# Mutational analysis of a nanobody designed against a DUF7662 domain-containing protein

Target, a DUF7662 domain-containing protein from Phenylobacterium sp.: MGKYDPLRAYLRRKRGEPVELSFDDLERILHALLPKGAQHHDWWSNDVADDAKTVQHHAWLDAGYEATLLPGERVSFRRRSPPA

Starting binder, a nanobody numbered sequentially along its chain: QVQLVESGGGSVQAGGSLRLSCVASGDISRIVRVGWFRQAPGKEREGVAALEISDGATYYADSVKGRFTVSLDNAKNTVYLQMNSLKPEDTALYYCAAKVRDPGSGSVLNTYRYWGQGTQVTVSA

Predicted starting complex, target first:
Amino acid sequence: MGKYDPLRAYLRRKRGEPVELSFDDLERILHALLPKGAQHHDWWSNDVADDAKTVQHHAWLDAGYEATLLPGERVSFRRRSPPA
Amino acid sequence: QVQLVESGGGSVQAGGSLRLSCVASGDISRIVRVGWFRQAPGKEREGVAALEISDGATYYADSVKGRFTVSLDNAKNTVYLQMNSLKPEDTALYYCAAKVRDPGSGSVLNTYRYWGQGTQVTVSA
């Protein structure tokens, strides 16, 4: 089981609704602490090639979301917009 | 304001155990979460364990799962970190920290606002 699979499942249940979660909320969903890399915007990047995706990128991208790290240890998840 | 004081650090051989204590004082009713962090020389500070005050839920970094246990003694306002099966890579300065409820403005306060001074843990091979 992937460490971030619970986040993917959570986001799939939200069915595209916007979601904002604190790091505490995320850690509750994951049943584990986020790694120190999660403090950095790059860890939450949405612009990754399929063959370069890490395990955390799959959690929100495969659920149809993009992540944005916000100030104060919060993350915004919004439905990926298709190209015009 | 909240004060946090760590104790219980020391030197131990690999495979040994230590128990750290974090005693909270001051406006402790505002505390919603206590975390343990560590920092080795030349490295970024990292989260080790955390305890949610409201429901007692606990969370761990992957590197310490199954070896470390965080617990709370409400009567003593003390959070413990039991560290078993210690490894040389656990050597670090260990801090406890608290997240608090924002009392008024509607602002979301999601960071650890209060930190202890740290207690050194040294694990020799």
């Amino acid at each position: 089981m992937g460490k971030y699979d619970p986040l993917r499942a959570y986001l799939r249940r939200k069915r595209g609704e916007p979601v904002e979660l604190s790091f505490d909320d995320l850690e509750r969903i994951l049943h584990a602490l986020l790694p120190k890399g999660a403090q950095h915007h790059d860890w939450w990047s949405n612009d990754v090639a399929d063959d370069a995706k890490t395990v955390q990128h799959h959690a929100w991208l495969d659920a149809g979301y993009e992540a944005t790290l916000l100030p104060g240890e919060r993350v915004s998840f919004r439905r990926r917009s298709p190209p015009a | 304001q909240v004060q946090l004081v760590e104790s219980g650090g020391g030197s131990v051989q690999a495979g040994g155990s230590l128990r750290l204590s974090c005693v909270a004082s001051g406006d402790i009713s505002r505390i919603v979460r206590v975390g343990w962090f560590r920092q080795a020389p030349g490295k970024e500070r990292e989260g080790v364990a955390a305890l949610e005050i409201s429901d007692g839920a606990t969370y761990y970094a992957d590197s310490v799962k199954g070896r470390f246990t965080v617990s709370l003694d409400n009567a003593k306002n003390t959070v413990y970190l039991q560290m078993n099966s210690l490894k040389p890579e656990d050597t670090a300065l260990y801090y406890c920290a608290a997240k608090v409820r924002d009392p008024g403005s509607g602002s979301v306060l999601n960071t650890y606002r209060y930190w202890g001074q740290g207690t050194q843990v040294t694990v020799s091979a």

All structures and outcomes came from computational prediction rather than measurement, and real binding may differ.

Trial 1. The mutation p.Lys99Arg replaced a CDR3 lysine that lay against target Asp24 and formed salt bridges with it and Glu73. When it was introduced, predicted binding became far looser, and the starting design remained the incumbent. No reliable complex emerged. Since the charge was conserved, the bulkier guanidinium group may have fitted poorly.

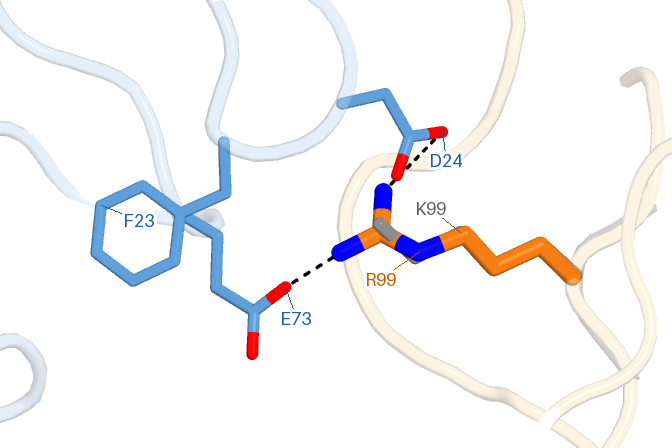
Binder p.Lys99Arg near target Phe23, Asp24 and Glu73, with the old side chain gray, the new one orange and target residues blue. These views use one predicted model apiece and draw its polar contacts as dashes; the text follows the consensus of the predictions, so the two can differ.

Trial 2. In CDR1, p.Arg33Ser removed an arginine that paired with Asp24 and Glu27 on a target helix. The variant was predicted to bind far more loosely than the incumbent. Its placement on the target was uncertain, probably because a short, neutral serine could replace neither salt bridge.

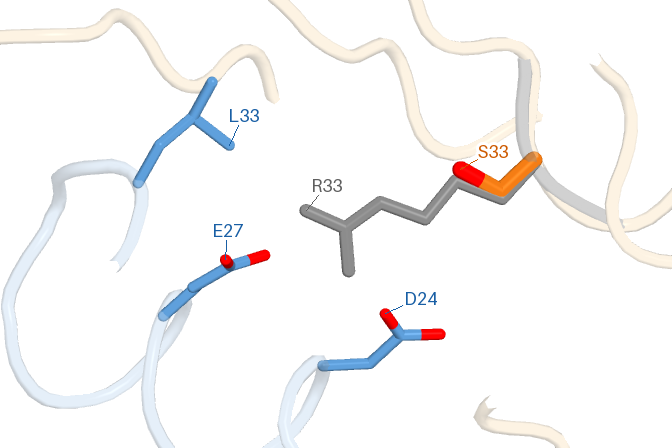
Binder p.Arg33Ser, overlaid on the incumbent's pose, near target Asp24, Glu27 and Leu33.

Trial 3. In CDR2, p.Glu52Tyr replaced a glutamate lying close to the like charge of target Asp24. The predicted effect on binding was neutral, and the incumbent stayed. Tyr52 hydrogen-bonded to Asp24 and rested against Arg28, but CDR3 lost contacts with target Glu73 and Arg74, which may have offset the gains.

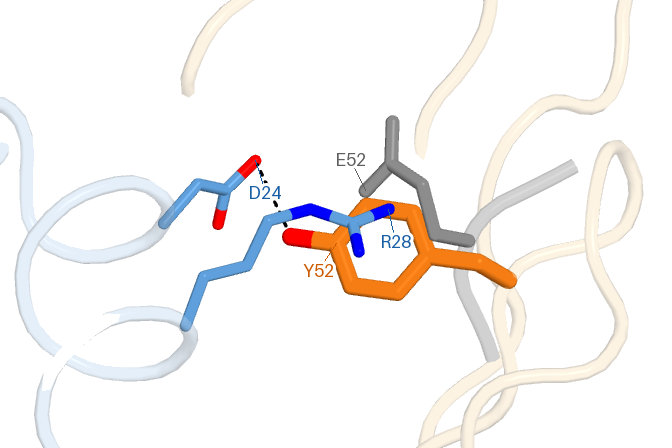
Binder p.Glu52Tyr near target Asp24 and Arg28.

Trial 4. The mutation p.Glu52Gln exchanged the same glutamate, beside target Asp24, for its amide. Introducing it tightened predicted binding, and the variant became the incumbent. Gln52 only grazed Asp24, so the benefit probably came from removing charge repulsion with little change in shape.

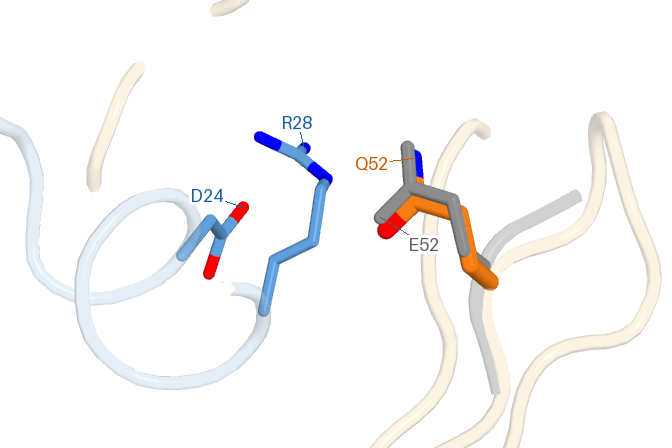
Binder p.Glu52Gln near target Asp24 and Arg28.

Trial 5. The CDR2 pair p.Thr58Ser + p.Tyr59Ala altered a threonine with no stable target contact and a tyrosine lying across target Glu27, Arg28, His31 and Leu33. The variant was predicted to bind more tightly, and both mutations were carried forward. Ser58 made a backbone hydrogen bond to target His31, and Ala59 sat against Glu27, His31 and Ala32. Binder Glu44 and Asp55 paired with target Lys36 and Arg28, respectively, although Lys99 lost its bridge to Glu73. The smaller side chains may have let CDR2 settle closer to the target's His31 loop.

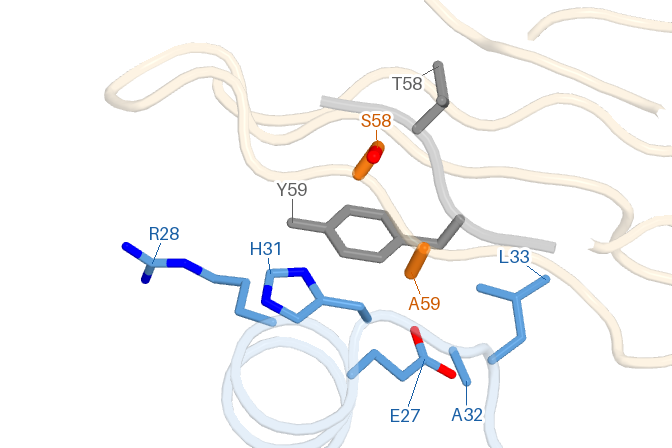
Binder p.Thr58Ser + p.Tyr59Ala near target Glu27, Arg28, His31, Ala32 and Leu33.

Trial 6. In p.Gln52Trp + p.Ser54Asp, the outgoing glutamine rested on target Arg28, which the serine scarcely reached. The predicted effect was favorable, and both mutations entered the incumbent. Trp52 hydrogen-bonded to target Asp24 and covered Asp24, Glu27 and Arg28, while Asp54 added a salt bridge to Arg28. Broader packing and charge pairing could each have helped, but their contributions were not separated.

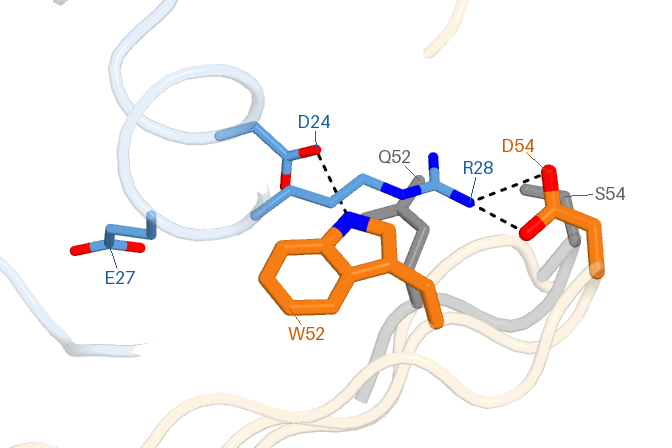
Binder p.Gln52Trp + p.Ser54Asp near target Asp24, Glu27 and Arg28.

Trial 7. The reversion p.Ser58Thr changed the serine that made a backbone hydrogen bond to target His31. With it introduced, predicted binding held steady, and the incumbent kept serine. Thr58 made the same bond, which evidently tolerated the extra methyl group. This suggested that Ala59 accounted for most of the gain in trial 5.

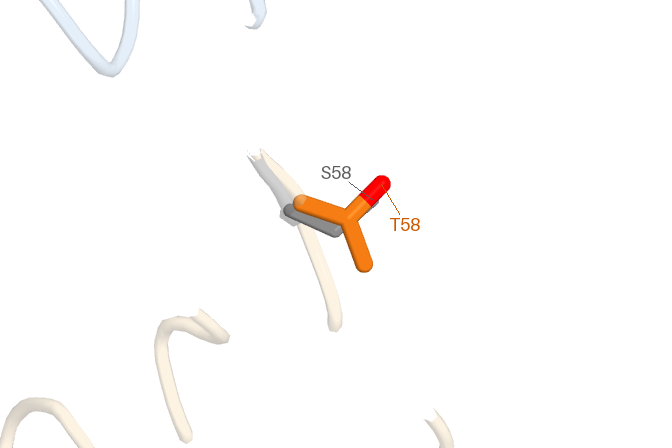
Binder p.Ser58Thr, with no target residue near enough to be drawn.

Trial 8. The mutation p.Ala59Leu enlarged the residue that sat against target His31 and Ala32. The variant was expected to bind far more loosely than the incumbent. Leu59 additionally reached target Glu27 and Leu33, but binder Glu44 lost its bridge to Lys36, Trp52 its hydrogen bond to Asp24, and Arg33 its packing on Asp24. The added bulk probably displaced the rest of the interface.

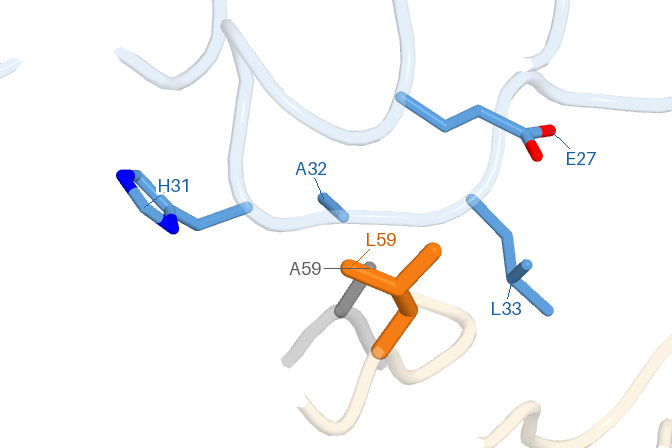
Binder p.Ala59Leu near target Glu27, His31, Ala32 and Leu33.

Trial 9. The pair p.Trp52Tyr + p.Ala59Tyr replaced the tryptophan covering target Asp24, Glu27 and Arg28 and the alanine against His31 and Ala32. The predicted effect was strongly unfavorable. Tyr52 kept the hydrogen bond to Asp24 but no longer covered Glu27, and Tyr59 hydrogen-bonded to Arg28. Binder Ser58 lost its bond to His31, and Glu44 and Asp54 lost their salt bridges. This partly undid the rearrangement of trial 5, suggesting crowding at position 59, although neither mutation was isolated.

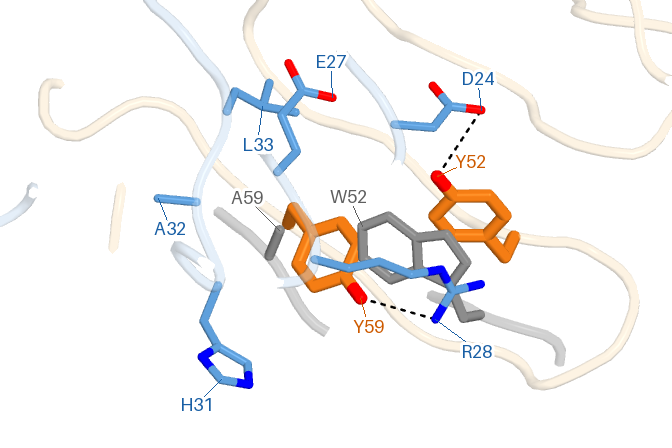
Binder p.Trp52Tyr + p.Ala59Tyr near target Asp24, Glu27, Arg28, His31, Ala32 and Leu33.

Trial 10. The pair p.Arg33Lys + p.Ser58Trp changed the arginine bridging target Asp24 and Glu27 and the serine bonded to His31. Introducing them loosened predicted binding, and neither was retained. Lys33 preserved both salt bridges, and Trp58 kept the backbone bond while also leaning on His31. Binder Trp52 lost its hydrogen bond to Asp24, a possible cause that could not be assigned to either mutation.

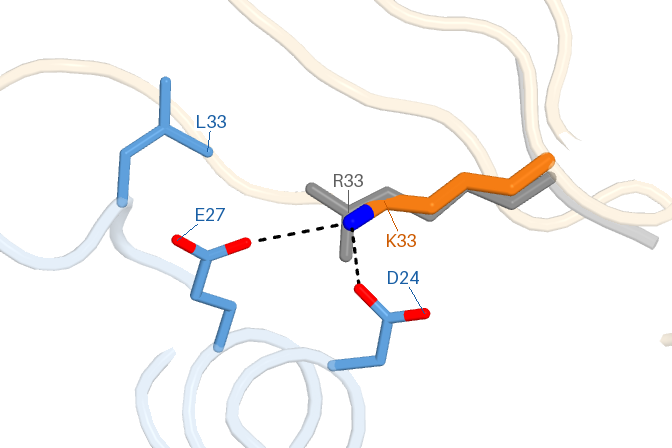
The binder's p.Arg33Lys mutation near target Asp24, Glu27 and Leu33.

Trial 11. In CDR2, p.Ala50Tyr + p.Ala59Asn replaced one alanine that brushed target Leu33 and another that lay against His31 and Ala32. Predicted binding was far looser than the incumbent's. No dependable binding mode was found, perhaps because one or both larger side chains lacked room beside this target loop.

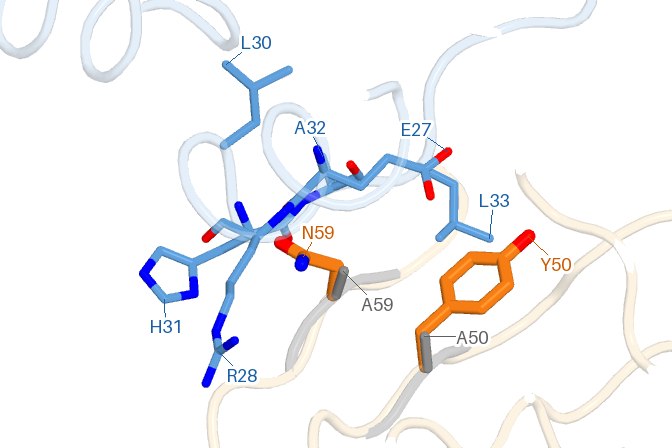
Binder p.Ala50Tyr + p.Ala59Asn, overlaid on the incumbent's pose, near target His31, Ala32 and Leu33.

Trial 12. The pair p.Arg33His + p.Asp55Glu altered the salt-bridge partners of target Asp24 and Glu27, and of Arg28, respectively. The predicted effect was strongly unfavorable. Glu55 still paired with Arg28, although binder Asp54 no longer did. His33, shorter than arginine and mostly uncharged, made only marginal contact with Asp24. The loss of the bridges from position 33 was the likelier cause, consistent with trial 2.

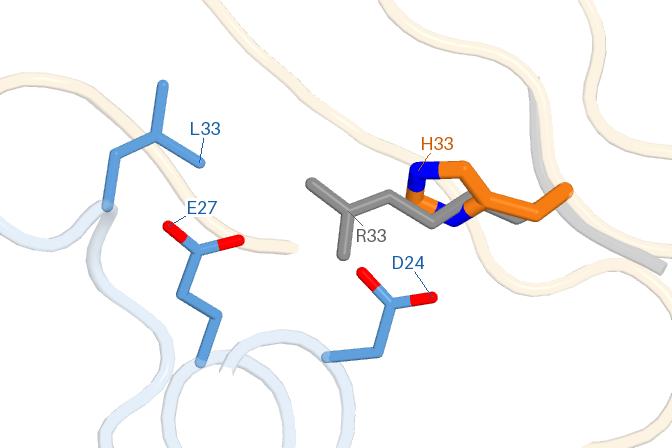
The binder's p.Arg33His mutation near target Asp24, Glu27 and Leu33.

Trial 13. The pair p.Ala59Arg + p.Asn110Phe replaced the alanine against target His31 and Ala32 and a CDR3 asparagine hydrogen-bonded to the backbone of target Gly72. Their introduction greatly loosened predicted binding. The complex could not be modelled with confidence. Arginine may have overfilled the space at position 59, and phenylalanine could not supply the side-chain hydrogen bond.

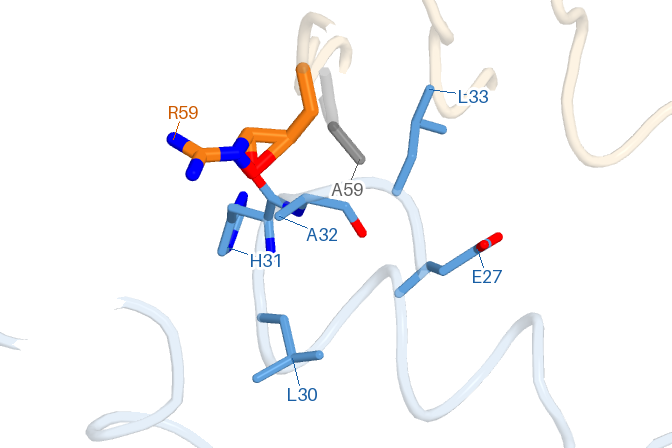
The binder's p.Ala59Arg mutation near target Glu27, His31, Ala32 and Leu33.

Trial 14. In p.Arg33Pro + p.Ser58Gln, the outgoing arginine paired with target Asp24 and Glu27, and the serine bonded to His31. The variant was predicted to bind far more loosely than the incumbent. Pro33 hardly reached Asp24, Gln58 only grazed His31, and binder Tyr60 lost its backbone hydrogen bond to His31. Losing both charge pairing and backbone bonding probably explained the decline.

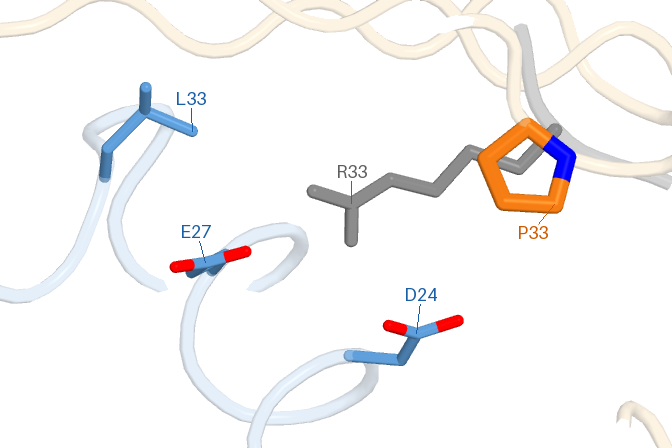
The binder's p.Arg33Pro mutation near target Asp24, Glu27 and Leu33.

Trial 15. The pair p.Asp55Tyr + p.Ala59Leu replaced an aspartate paired with target Arg28 and the alanine against His31 and Ala32. The predicted effect was strongly unfavorable. Tyr55 formed no salt bridge and scarcely met Arg28, while the contact changes of trial 8 recurred. Because Leu59 alone had caused a large decline, the cost of Tyr55 remained unclear.

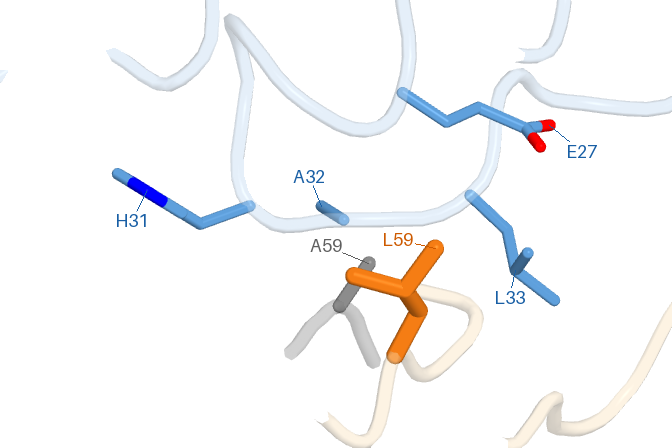
The binder's p.Ala59Leu mutation near target Glu27, His31, Ala32 and Leu33.

Trial 16. The mutation p.Trp52Arg removed the ring that hydrogen-bonded to target Asp24 and covered Asp24, Glu27 and Arg28. When it was introduced, predicted binding became far looser. No convincing docked arrangement remained. Despite the nearby acids, a positive charge may have been repelled by target Arg28 and binder Arg33, and the aromatic surface was also lost.

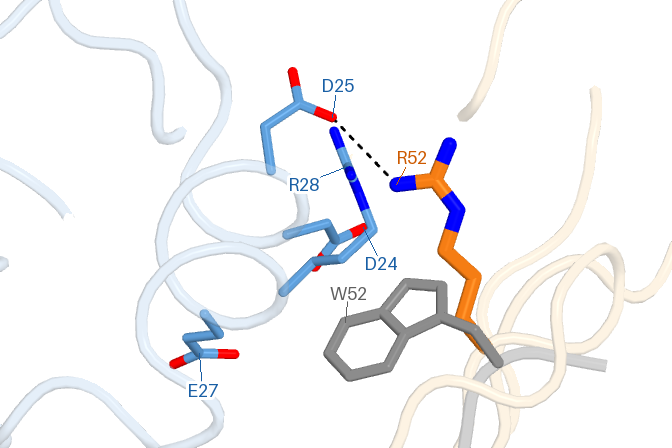
Binder p.Trp52Arg near target Asp24, Asp25, Glu27 and Arg28.

Trial 17. The mutation p.Ala59Phe substituted a ring for the methyl group facing target His31 and Ala32. The variant was expected to bind far more loosely than the incumbent. Phe59 also reached target Glu27, Arg28 and Leu33, but binder Arg33, Glu44 and Trp52 lost the same contacts as in trial 8. Extra local packing again appeared to compromise the overall fit.

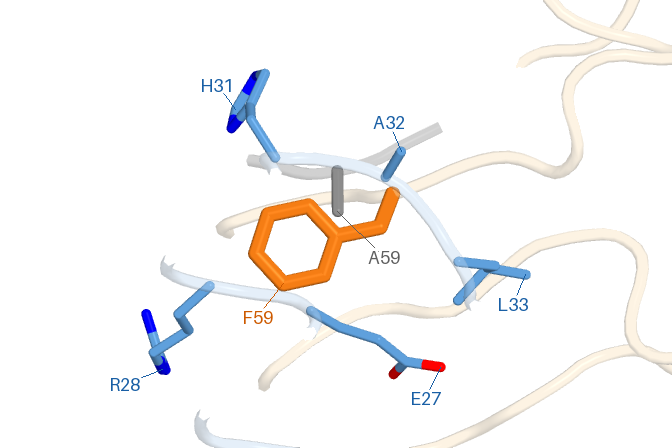
Binder p.Ala59Phe near target Glu27, Arg28, His31, Ala32 and Leu33.

Trial 18. The mutation p.Asn110Leu removed the CDR3 amide bonded to the backbone of target Gly72. The predicted effect was neutral, and the incumbent stayed. Leu110 only brushed Gly72 and Glu73, so the hydrogen bond seemed dispensable. Its loss was therefore unlikely to explain trial 13.

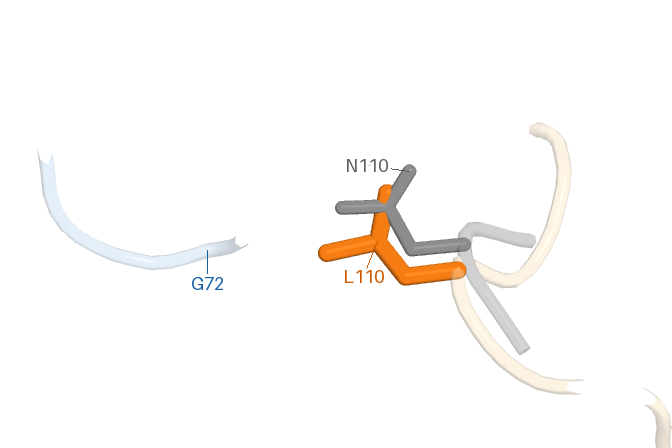
Binder p.Asn110Leu near target Gly72.

The best design overall came from trial 6 and carried p.Glu52Trp + p.Ser54Asp + p.Thr58Ser + p.Tyr59Ala. Its interface was modelled with confidence, and it was predicted to bind far more tightly than the starting design.

Final binder: QVQLVESGGGSVQAGGSLRLSCVASGDISRIVRVGWFRQAPGKEREGVAALWIDDGASAYADSVKGRFTVSLDNAKNTVYLQMNSLKPEDTALYYCAAKVRDPGSGSVLNTYRYWGQGTQVTVSA

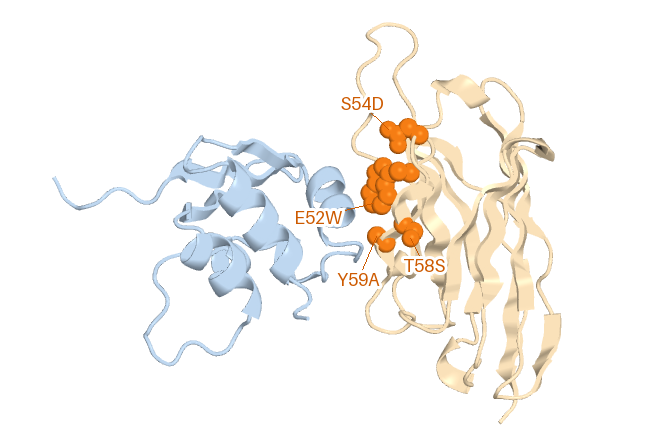
The final complex, with the target pale blue, the binder pale orange and side chains differing from the start as orange spheres.

The predictions favored a binder that matched the charges of the target helix and lay close to the adjoining loop. Target Asp24 and Glu27 called for a long cation at binder position 33, preferably arginine, with lysine at 99 also pairing with Asp24. Target Arg28 was met by aspartates at 54 and 55. Between these charges, position 52 favored an uncharged residue, with tryptophan in the best design.

Against the target's His31 to Leu33 loop, the predictions favored alanine at binder position 59, flanked by backbone hydrogen bonds from serine or threonine at 58 and from Tyr60. Framework Glu44 and Asp62 added salt bridges to target Lys36 and Lys3, although neither was mutated, and position 110 tolerated leucine. The changes to avoid were bulk at 59, either charge at 52, loss of the cation at 33 and arginine at 99.